Scientist: The target is the transcriptional regulatory protein PrrA from Mycobacterium kansasii, with this sequence: MVETGRRRASINGIEIQLTRREFDLLAVLAQHATEILSRARLLELVWGNSHFAADTRVVDAFIDSVRSKLDLVCGPRLLHTVPSAGFVLRVQQ

The starting binder is a nanobody: QVQLVETGGGLVQPGGSLRLSCAASGFIFSDAEMGWARQVPGKGLEWVSYIADNGITLYQDSVKGRFTISRDNAKSTVYLQMNSLKPEDTAVYYCATKYLDPEIGGDEESWGQGTQVTVSS

This is the structural model for those sequences.
């Protein structure tokens, strides 16, 4: 499925090319698989208590980038938006 | 050793333009997030603009459409093009980075010394 070893991610044996921060985001989502994570929670978990760029809009932009890369490999089955609540990584038929 | 060196500040008339540069060293620049913050006299530090390792940019609403952040990974340099400057843009502008520190396996933050931008009314 999704393997998020140190700075490497693959799906179905196909390595996914992620930037460092994209990988961090995917890793957090995978660690919390099936859990809906809010924008504020993702900002905290991935970017920490930042002194700059403390803006949840960065979460949406990175989610879009990571989803695009995942969807190329396995279609829209892994990274889902839950309206008003956040984002979740889970397999969906 | 991490260094961030800002240049390009100065005095301009309202409506004028300036281009700030920040030369970075001491870390893997292409993996780092870069940004600009400003210290307005009598107010706290506020972020101005951000550019991610994948090129995503964000702007404070008050500068959107007037300021443009960019990066040149080959030169380890981030830029802030500031157009249509207003007196309220007068501040010390700081370059900042959030970079990977391999010793702790996580992010560290570093700031430059700042460069003064003054927009005369």
């Amino acid at each position: 499925m999704v393997e998020t070893g140190r700075r490497r991610a693959s799906i179905n044996g196909i390595e996914i090319q992620l930037t460092r921060r994209e990988f961090d985001l995917l890793a957090v989502l995978a660690q919390h698989a099936t859990e809906i994570l809010s924008r504020a929670r993702l900002l905290e978990l991935v970017w920490g208590n930042s002194h700059f760029a403390a803006d949840t809009r960065v979460v949406d932009a990175f989610i879009d980038s990571v989803r695009s890369k995942l969807d190329l490999v396995c279609g829209p089955r892994l990274l889902h938006t839950v309206p008003s609540a956040g984002f979740v990584l889970r397999v969906q038929q | 050793q991490v260094q961030l060196v800002e240049t390009g500040g100065g005095l301009v008339q309202p409506g004028g333009s300036l281009r700030l540069s920040c030369a970075a060293s001491g870390f893997i620049f292409s993996d780092a997030e870069m940004g600009w913050a400003r210290q307005v006299p009598g107010k706290g530090l506020e972020w101005v603009s951000y550019i991610a390792d994948n090129g995503i940019t964000l702007y404070q609403d008050s500068v959107k459409g007037r300021f443009t952040i960019s990066r040149d990974n080959a030169k380890s340099t981030v830029y802030l093009q500031m157009n249509s400057l207003k007196p309220e843009d007068t501040a010390v502008y700081y370059c900042a980075t959030k970079y990977l520190d391999p010793e702790i396996g996580g992010d560290e933050e570093s700031w430059g010394q700042g460069t003064q931008v003054t927009v005369s009314s």

Where do they meet?

Colleague: Structures and outcomes here are computed rather than measured, with each mutation's effect inferred from a predicted interface. Numbering is sequential along each chain and follows no antibody scheme.

The target offers a charged helical patch, Arg20, Arg21 and Glu22, beside Thr19. Binder Glu33 and Asp107 form salt bridges there, while Asp53 and Asn54 supply hydrogen bonds. The target also presents a nonpolar surface of Trp47, Phe52, Val58 and Phe62, met largely by the binder's CDR2, CDR3 and framework.

Scientist: Could p.Tyr50His + p.Glu109Pro boost binding?

Colleague: No, it is predicted to reduce binding greatly. Binder Tyr50 originally rests against target Phe52, Ala53 and Val58, and binder Glu109 against target His51. The mutant cannot be placed reliably on the target. Histidine may cover that nonpolar surface poorly, or proline may distort CDR3, but their effects cannot be separated. The start remains the working design.

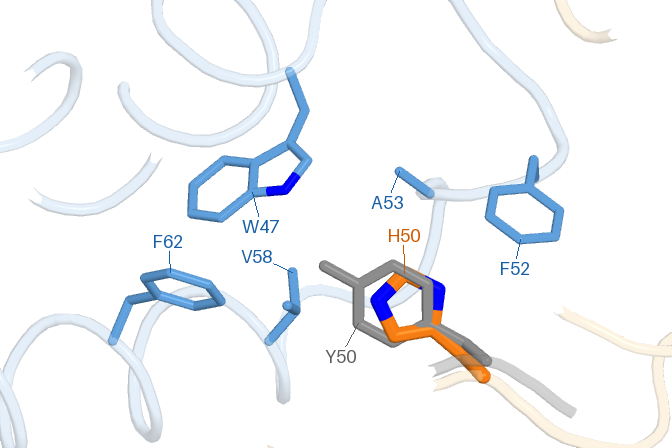
Binder p.Tyr50His near target Phe52, Ala53 and Val58, with the old side chain gray, the new one orange and target residues blue. Here and below, any dashes link polar atoms that lie close in one sampled model; the text goes by what most predictions agree on, which may be fewer bonds.

Scientist: Does p.Tyr59Gln + p.Leu100Glu bind less or more avidly than the working design?

Colleague: About equally avidly, by prediction, so it is set aside. Binder position 59 hydrogen-bonds to target Arg57 through its backbone, which glutamine preserves. Binder Glu100 keeps leucine's contact with target Arg20 and adds salt bridges to Arg7 and Arg20. Exposed charge pairs may only just repay the cost of shedding water.

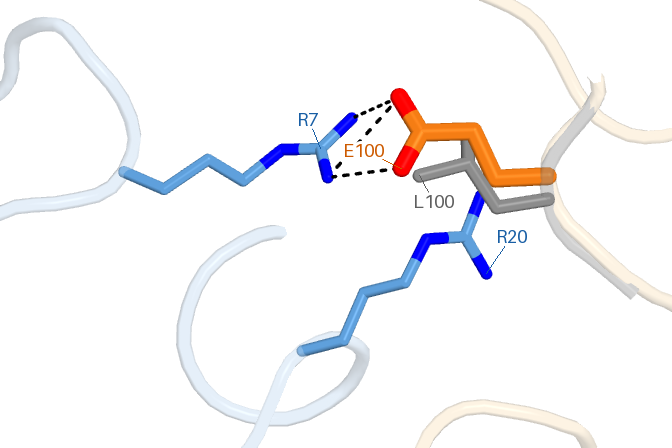
Binder p.Leu100Glu with target Arg7 and Arg20.

Scientist: Is p.Ile56Trp + p.Glu109Ile an upgrade?

Colleague: No, more of a predicted sidegrade, and neither mutation is kept. Binder Trp56 retains target Ala61 but trades Phe62 for Arg57 and Val58, while binder position 109 moves from target His51 to Phe52. Elsewhere, binder Tyr59 loses its backbone bond to target Arg57. The gains and losses may cancel.

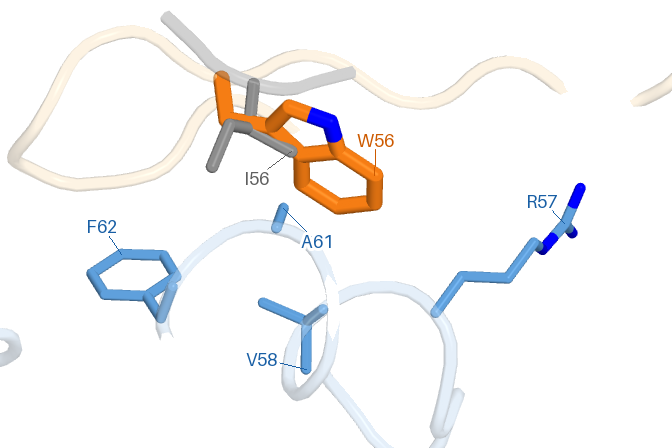
Binder p.Ile56Trp among target Arg57, Val58, Ala61 and Phe62.

Scientist: Is p.Asp53Thr a gain or a loss for binding?

Colleague: Seemingly a wash in the predictions, so aspartate stays. Binder Asp53 hydrogen-bonds to target Thr19 and the backbone of Arg20 and Arg21, whereas threonine only grazes Thr19. New contacts, from binder Glu33 to target Arg21 and binder Tyr50 to target Phe62, may compensate. A convincing hydrogen-bond network can still be replaceable.

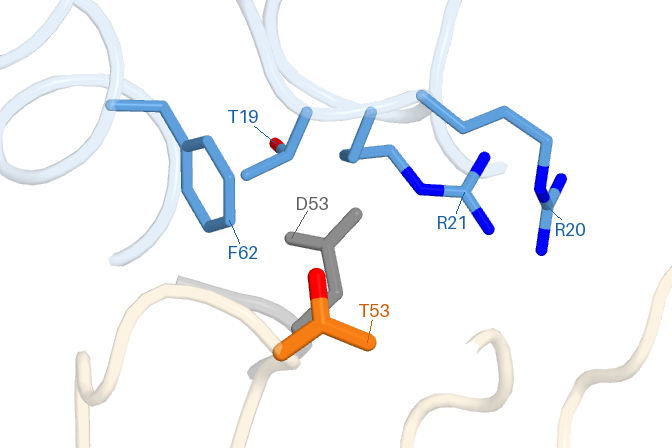
Binder p.Asp53Thr beside target Thr19, Arg20 and Arg21.

Scientist: Could p.Asn54Glu + p.Asp107Thr strengthen binding?

Colleague: No, it is expected to weaken binding and is dropped. Binder Glu54 still touches target Thr19 but loses asparagine's hydrogen bond to Glu22 and contact with Phe62. Binder Thr107 scarcely reaches target Arg20 and Arg21, where aspartate forms salt bridges. Either loss could matter.

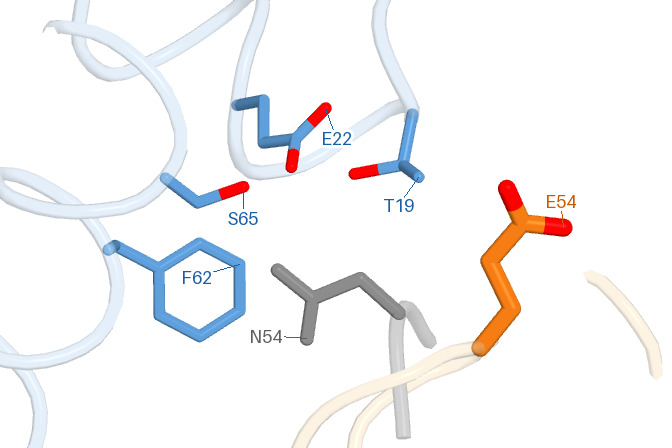
Binder p.Asn54Glu near target Thr19, Glu22 and Phe62.

Scientist: Does p.Asn54Asp + p.Lys98Arg bind less or more avidly?

Colleague: Far less avidly, as modelled, so the working design stands. Binder Asp54 places a negative charge beside target Glu22 instead of a hydrogen bond. Binder Arg98 keeps lysine's bond to the backbone of target Trp47 but brings its positive charge near target Arg21. Binder Asp53 also loses part of its network. Repulsion at both mutated positions is a plausible cause.

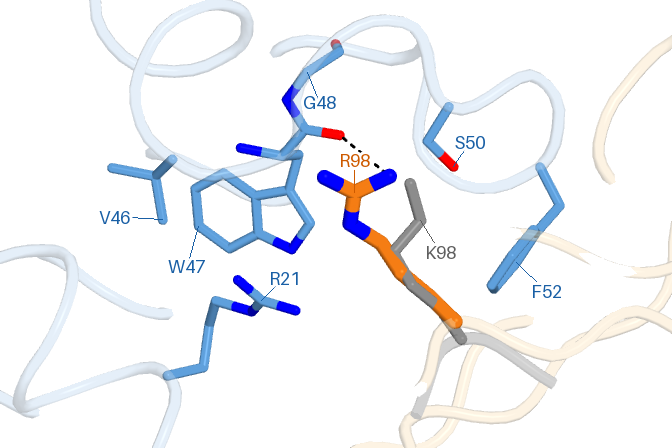
Binder p.Lys98Arg with target Arg21, Trp47 and Phe52.

Scientist: Is p.Glu109Arg an upgrade?

Colleague: No, a predicted downgrade, and it is discarded. The side chain leaves target His51 for Phe52, and the binder's own Trp47 loses contact with that phenylalanine. Isoleucine makes the same switch in a mutant that stays level, so leaving His51 seems an insufficient explanation. Positive charge may be unwelcome against this arginine-rich site.

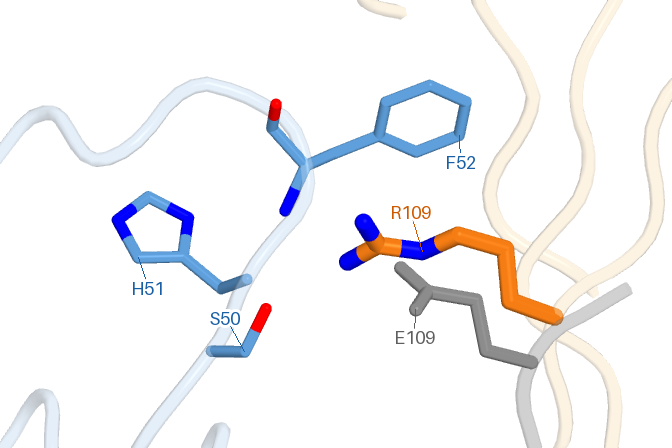
Binder p.Glu109Arg beside target Ser50, His51 and Phe52.

Scientist: Would you call p.Asp31Ser + p.Lys98Arg a gain or a loss?

Colleague: A computed loss, so neither carries forward. Binder Ser31 touches target Arg20 as aspartate does, though without the complementary charge. Binder Arg98 again approaches target Arg21. Both mutants containing Arg98 fare worse, which suggests repulsion, but neither isolates it.

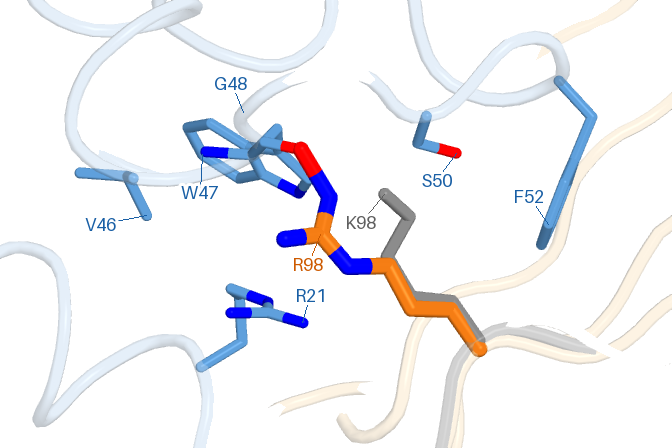
Binder p.Lys98Arg near target Arg21, Trp47, Ser50 and Phe52.

Scientist: Could p.Leu100Glu + p.Asp107Leu boost binding?

Colleague: No, it is predicted to reduce binding, and the working design is unchanged. Binder Glu100 gains a salt bridge to target Arg20, but binder Leu107 merely leans on target Arg21, giving up the bridges to both arginines. Glu100 appears earlier in a level mutant, and both mutants lacking Asp107 decline, so I suspect the missing aspartate.

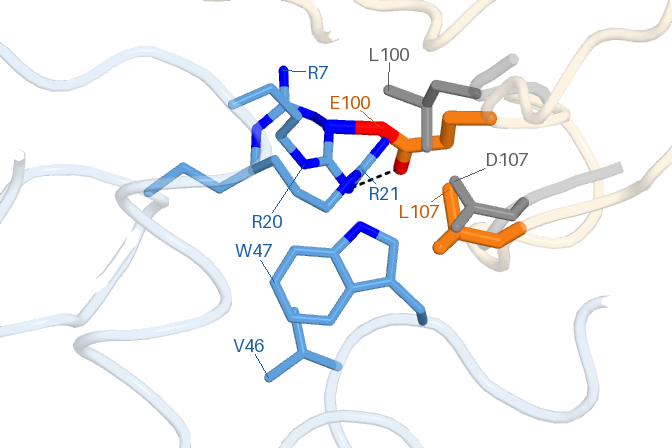
Binder p.Leu100Glu + p.Asp107Leu with target Arg7, Arg20 and Arg21.

Scientist: Is binding less or more avid with p.Gly106Ala?

Colleague: It is expected to be about equal, so glycine stays. Neither residue makes lasting contact with the target, and CDR3 apparently accommodates the extra methyl group.

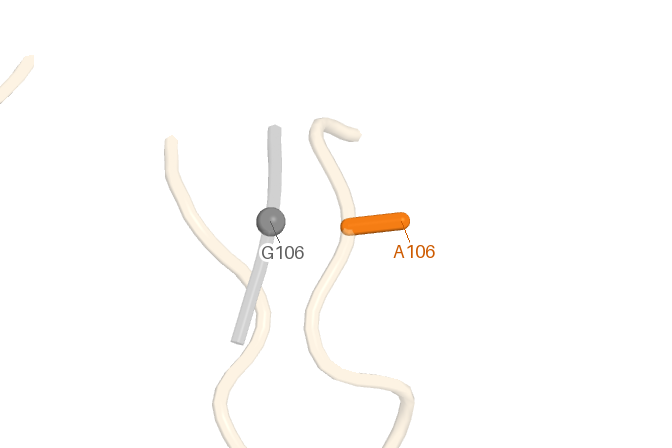
Binder p.Gly106Ala, with no target residue close enough to draw.

Scientist: Is p.Ala52Gly + p.Gly55Asn an upgrade?

Colleague: Yes, a predicted upgrade, and it becomes the working design. Binder Gly52 nearly loses alanine's contact with target Phe62, and position 55 has no stable partner before or after, so their own contacts do not explain it. However, binder Tyr50 now reaches target Phe62, binder Asp31 gains a backbone hydrogen bond to target Arg20, and binder Lys64 no longer sits near target Arg57. CDR2 may settle differently, through either mutation or both.

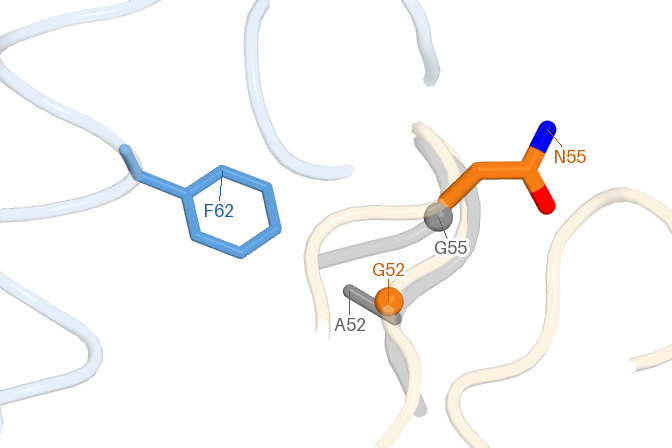
Binder p.Ala52Gly + p.Gly55Asn with target Phe62.

Scientist: Is p.Ser30Asp + p.Glu33Asp a gain or a loss against that design?

Colleague: A gain in the predictions, and both mutations carry forward. The shorter binder Asp33 keeps the salt bridge to target Arg21 and touches Phe52, while giving up the hydrogen bond to target Trp47. Binder Tyr50 now bonds to that tryptophan, and binder Asp31 gains a salt bridge to target Arg20. Position 30 makes no persistent contact either way, though added negative charge might help at a distance. Neither mutation can take sole credit.

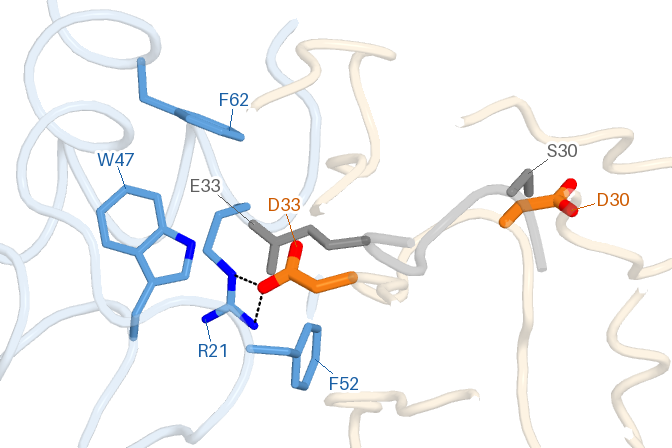
Binder p.Ser30Asp + p.Glu33Asp with target Arg21, Trp47 and Phe52.

Scientist: Could p.Ile104Thr improve binding?

Colleague: No, predicted binding stays about level, and isoleucine is retained. Neither side chain engages the target consistently, which may be why the change in polarity matters so little.

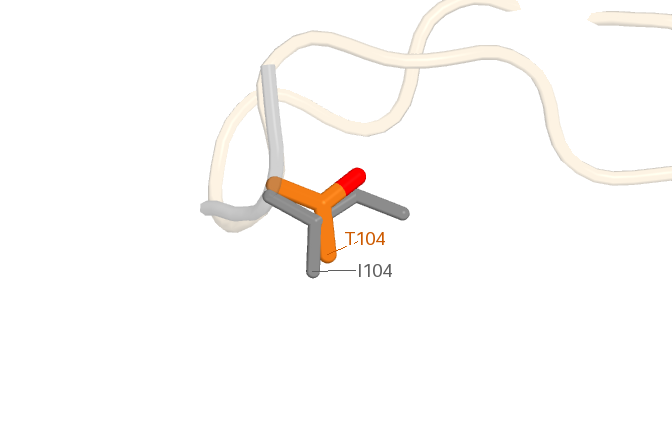
Binder p.Ile104Thr, with no target residue near enough to show.

Scientist: Does p.Asp31Phe + p.Asp33Tyr bind less or more avidly?

Colleague: Much less avidly, by prediction, so both aspartates stay. In the working design they pair with target Arg20 and Arg21 respectively. The mutant has no dependable docked arrangement, so its contacts are unknown. Lost charge pairing and added aromatic bulk are both reasonable suspects.

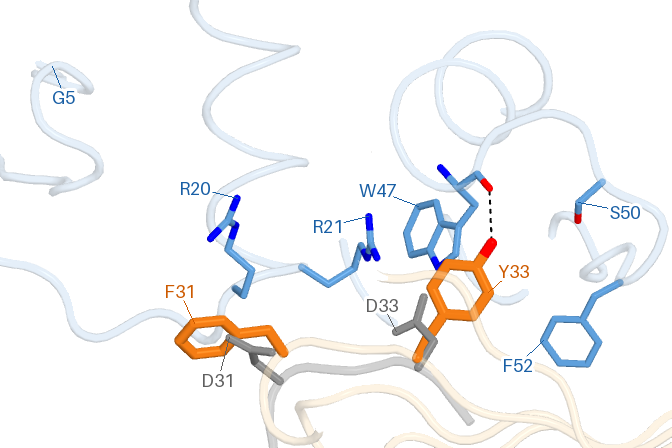
Binder p.Asp31Phe + p.Asp33Tyr near target Arg20, Arg21, Trp47 and Phe52.

Scientist: Is p.Gly35Asn + p.Tyr50Phe an upgrade?

Colleague: No, a modelled downgrade, and it is not kept. Lacking tyrosine's hydroxyl, binder Phe50 loses the hydrogen bond to target Trp47. It retains target Val58 and Phe62 but leaves Phe52 and Ala53. Binder Asn35 now presses against target Phe52, which glycine only brushes, and binder Asp31 loses its polar bonds to target Arg20. The hydroxyl may matter, or asparagine may crowd the target's loop.

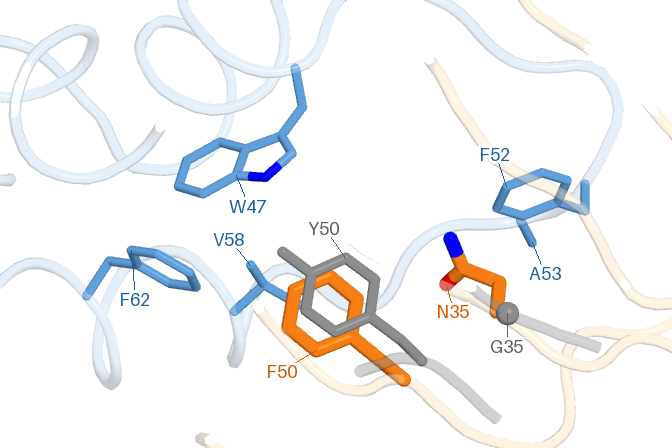
Binder p.Gly35Asn + p.Tyr50Phe among target Trp47, Phe52, Val58 and Phe62.

Scientist: In your view, is p.Lys98Leu a gain or a loss?

Colleague: A predicted gain, and it joins the working design. Binder Lys98 lies against target Ser50 and Phe52, whereas leucine nestles against target Trp47 and Phe52. A nonpolar side chain probably suits those rings and avoids positive charge near target Arg21. That also fits the poorer showing of the Arg98 mutants.

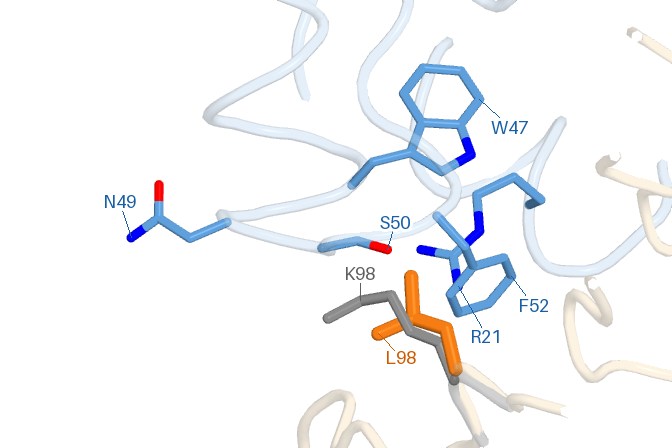
Binder p.Lys98Leu beside target Arg21, Trp47, Ser50 and Phe52.

Scientist: Which design comes out best overall?

Colleague: The one carrying p.Ser30Asp + p.Glu33Asp + p.Ala52Gly + p.Gly55Asn + p.Lys98Leu. It is predicted to be far better than the start, with a confidently modelled interface. Its sequence is: QVQLVETGGGLVQPGGSLRLSCAASGFIFDDADMGWARQVPGKGLEWVSYIGDNNITLYQDSVKGRFTISRDNAKSTVYLQMNSLKPEDTAVYYCATLYLDPEIGGDEESWGQGTQVTVSS

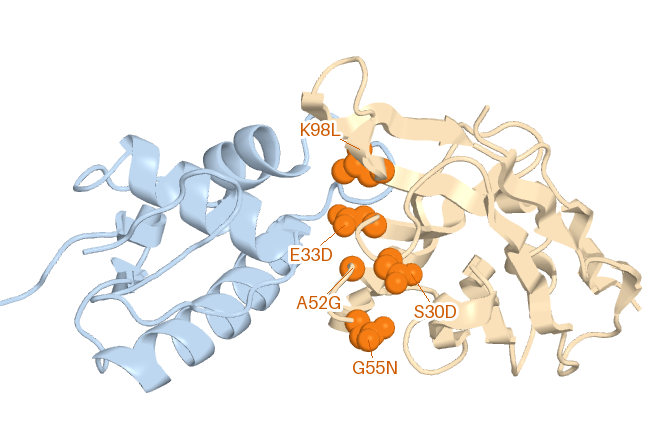
The whole final complex, with the target pale blue, the binder pale orange and side chains that differ from the start as orange spheres.

Scientist: What does this target want from a binder?

Colleague: The predictions favor acidic residues facing target Arg20 and Arg21, here binder Asp31, Asp33 and Asp107. Around target Trp47 and Phe52, they favor nonpolar leucine at binder position 98 and tyrosine at 50, which offers both a ring and a hydrogen bond. Neutral binder Asn54 suits target Glu22, and Gly52 with Asn55 is favored as a pair. Among these preferences, only Leu98 rests on a mutation made alone.

The predictions discourage arginine at binder positions 98 and 109, an acid at 54, aromatics at 31 and 33 together, and removing the charge at 107, although only the result at 109 is isolated. Extra salt bridges from position 100 and small changes at 104 or 106 bring no evident benefit. The favored binder pairs with the target's arginines, covers its aromatic rings and keeps like charges away from target Arg21 and Glu22.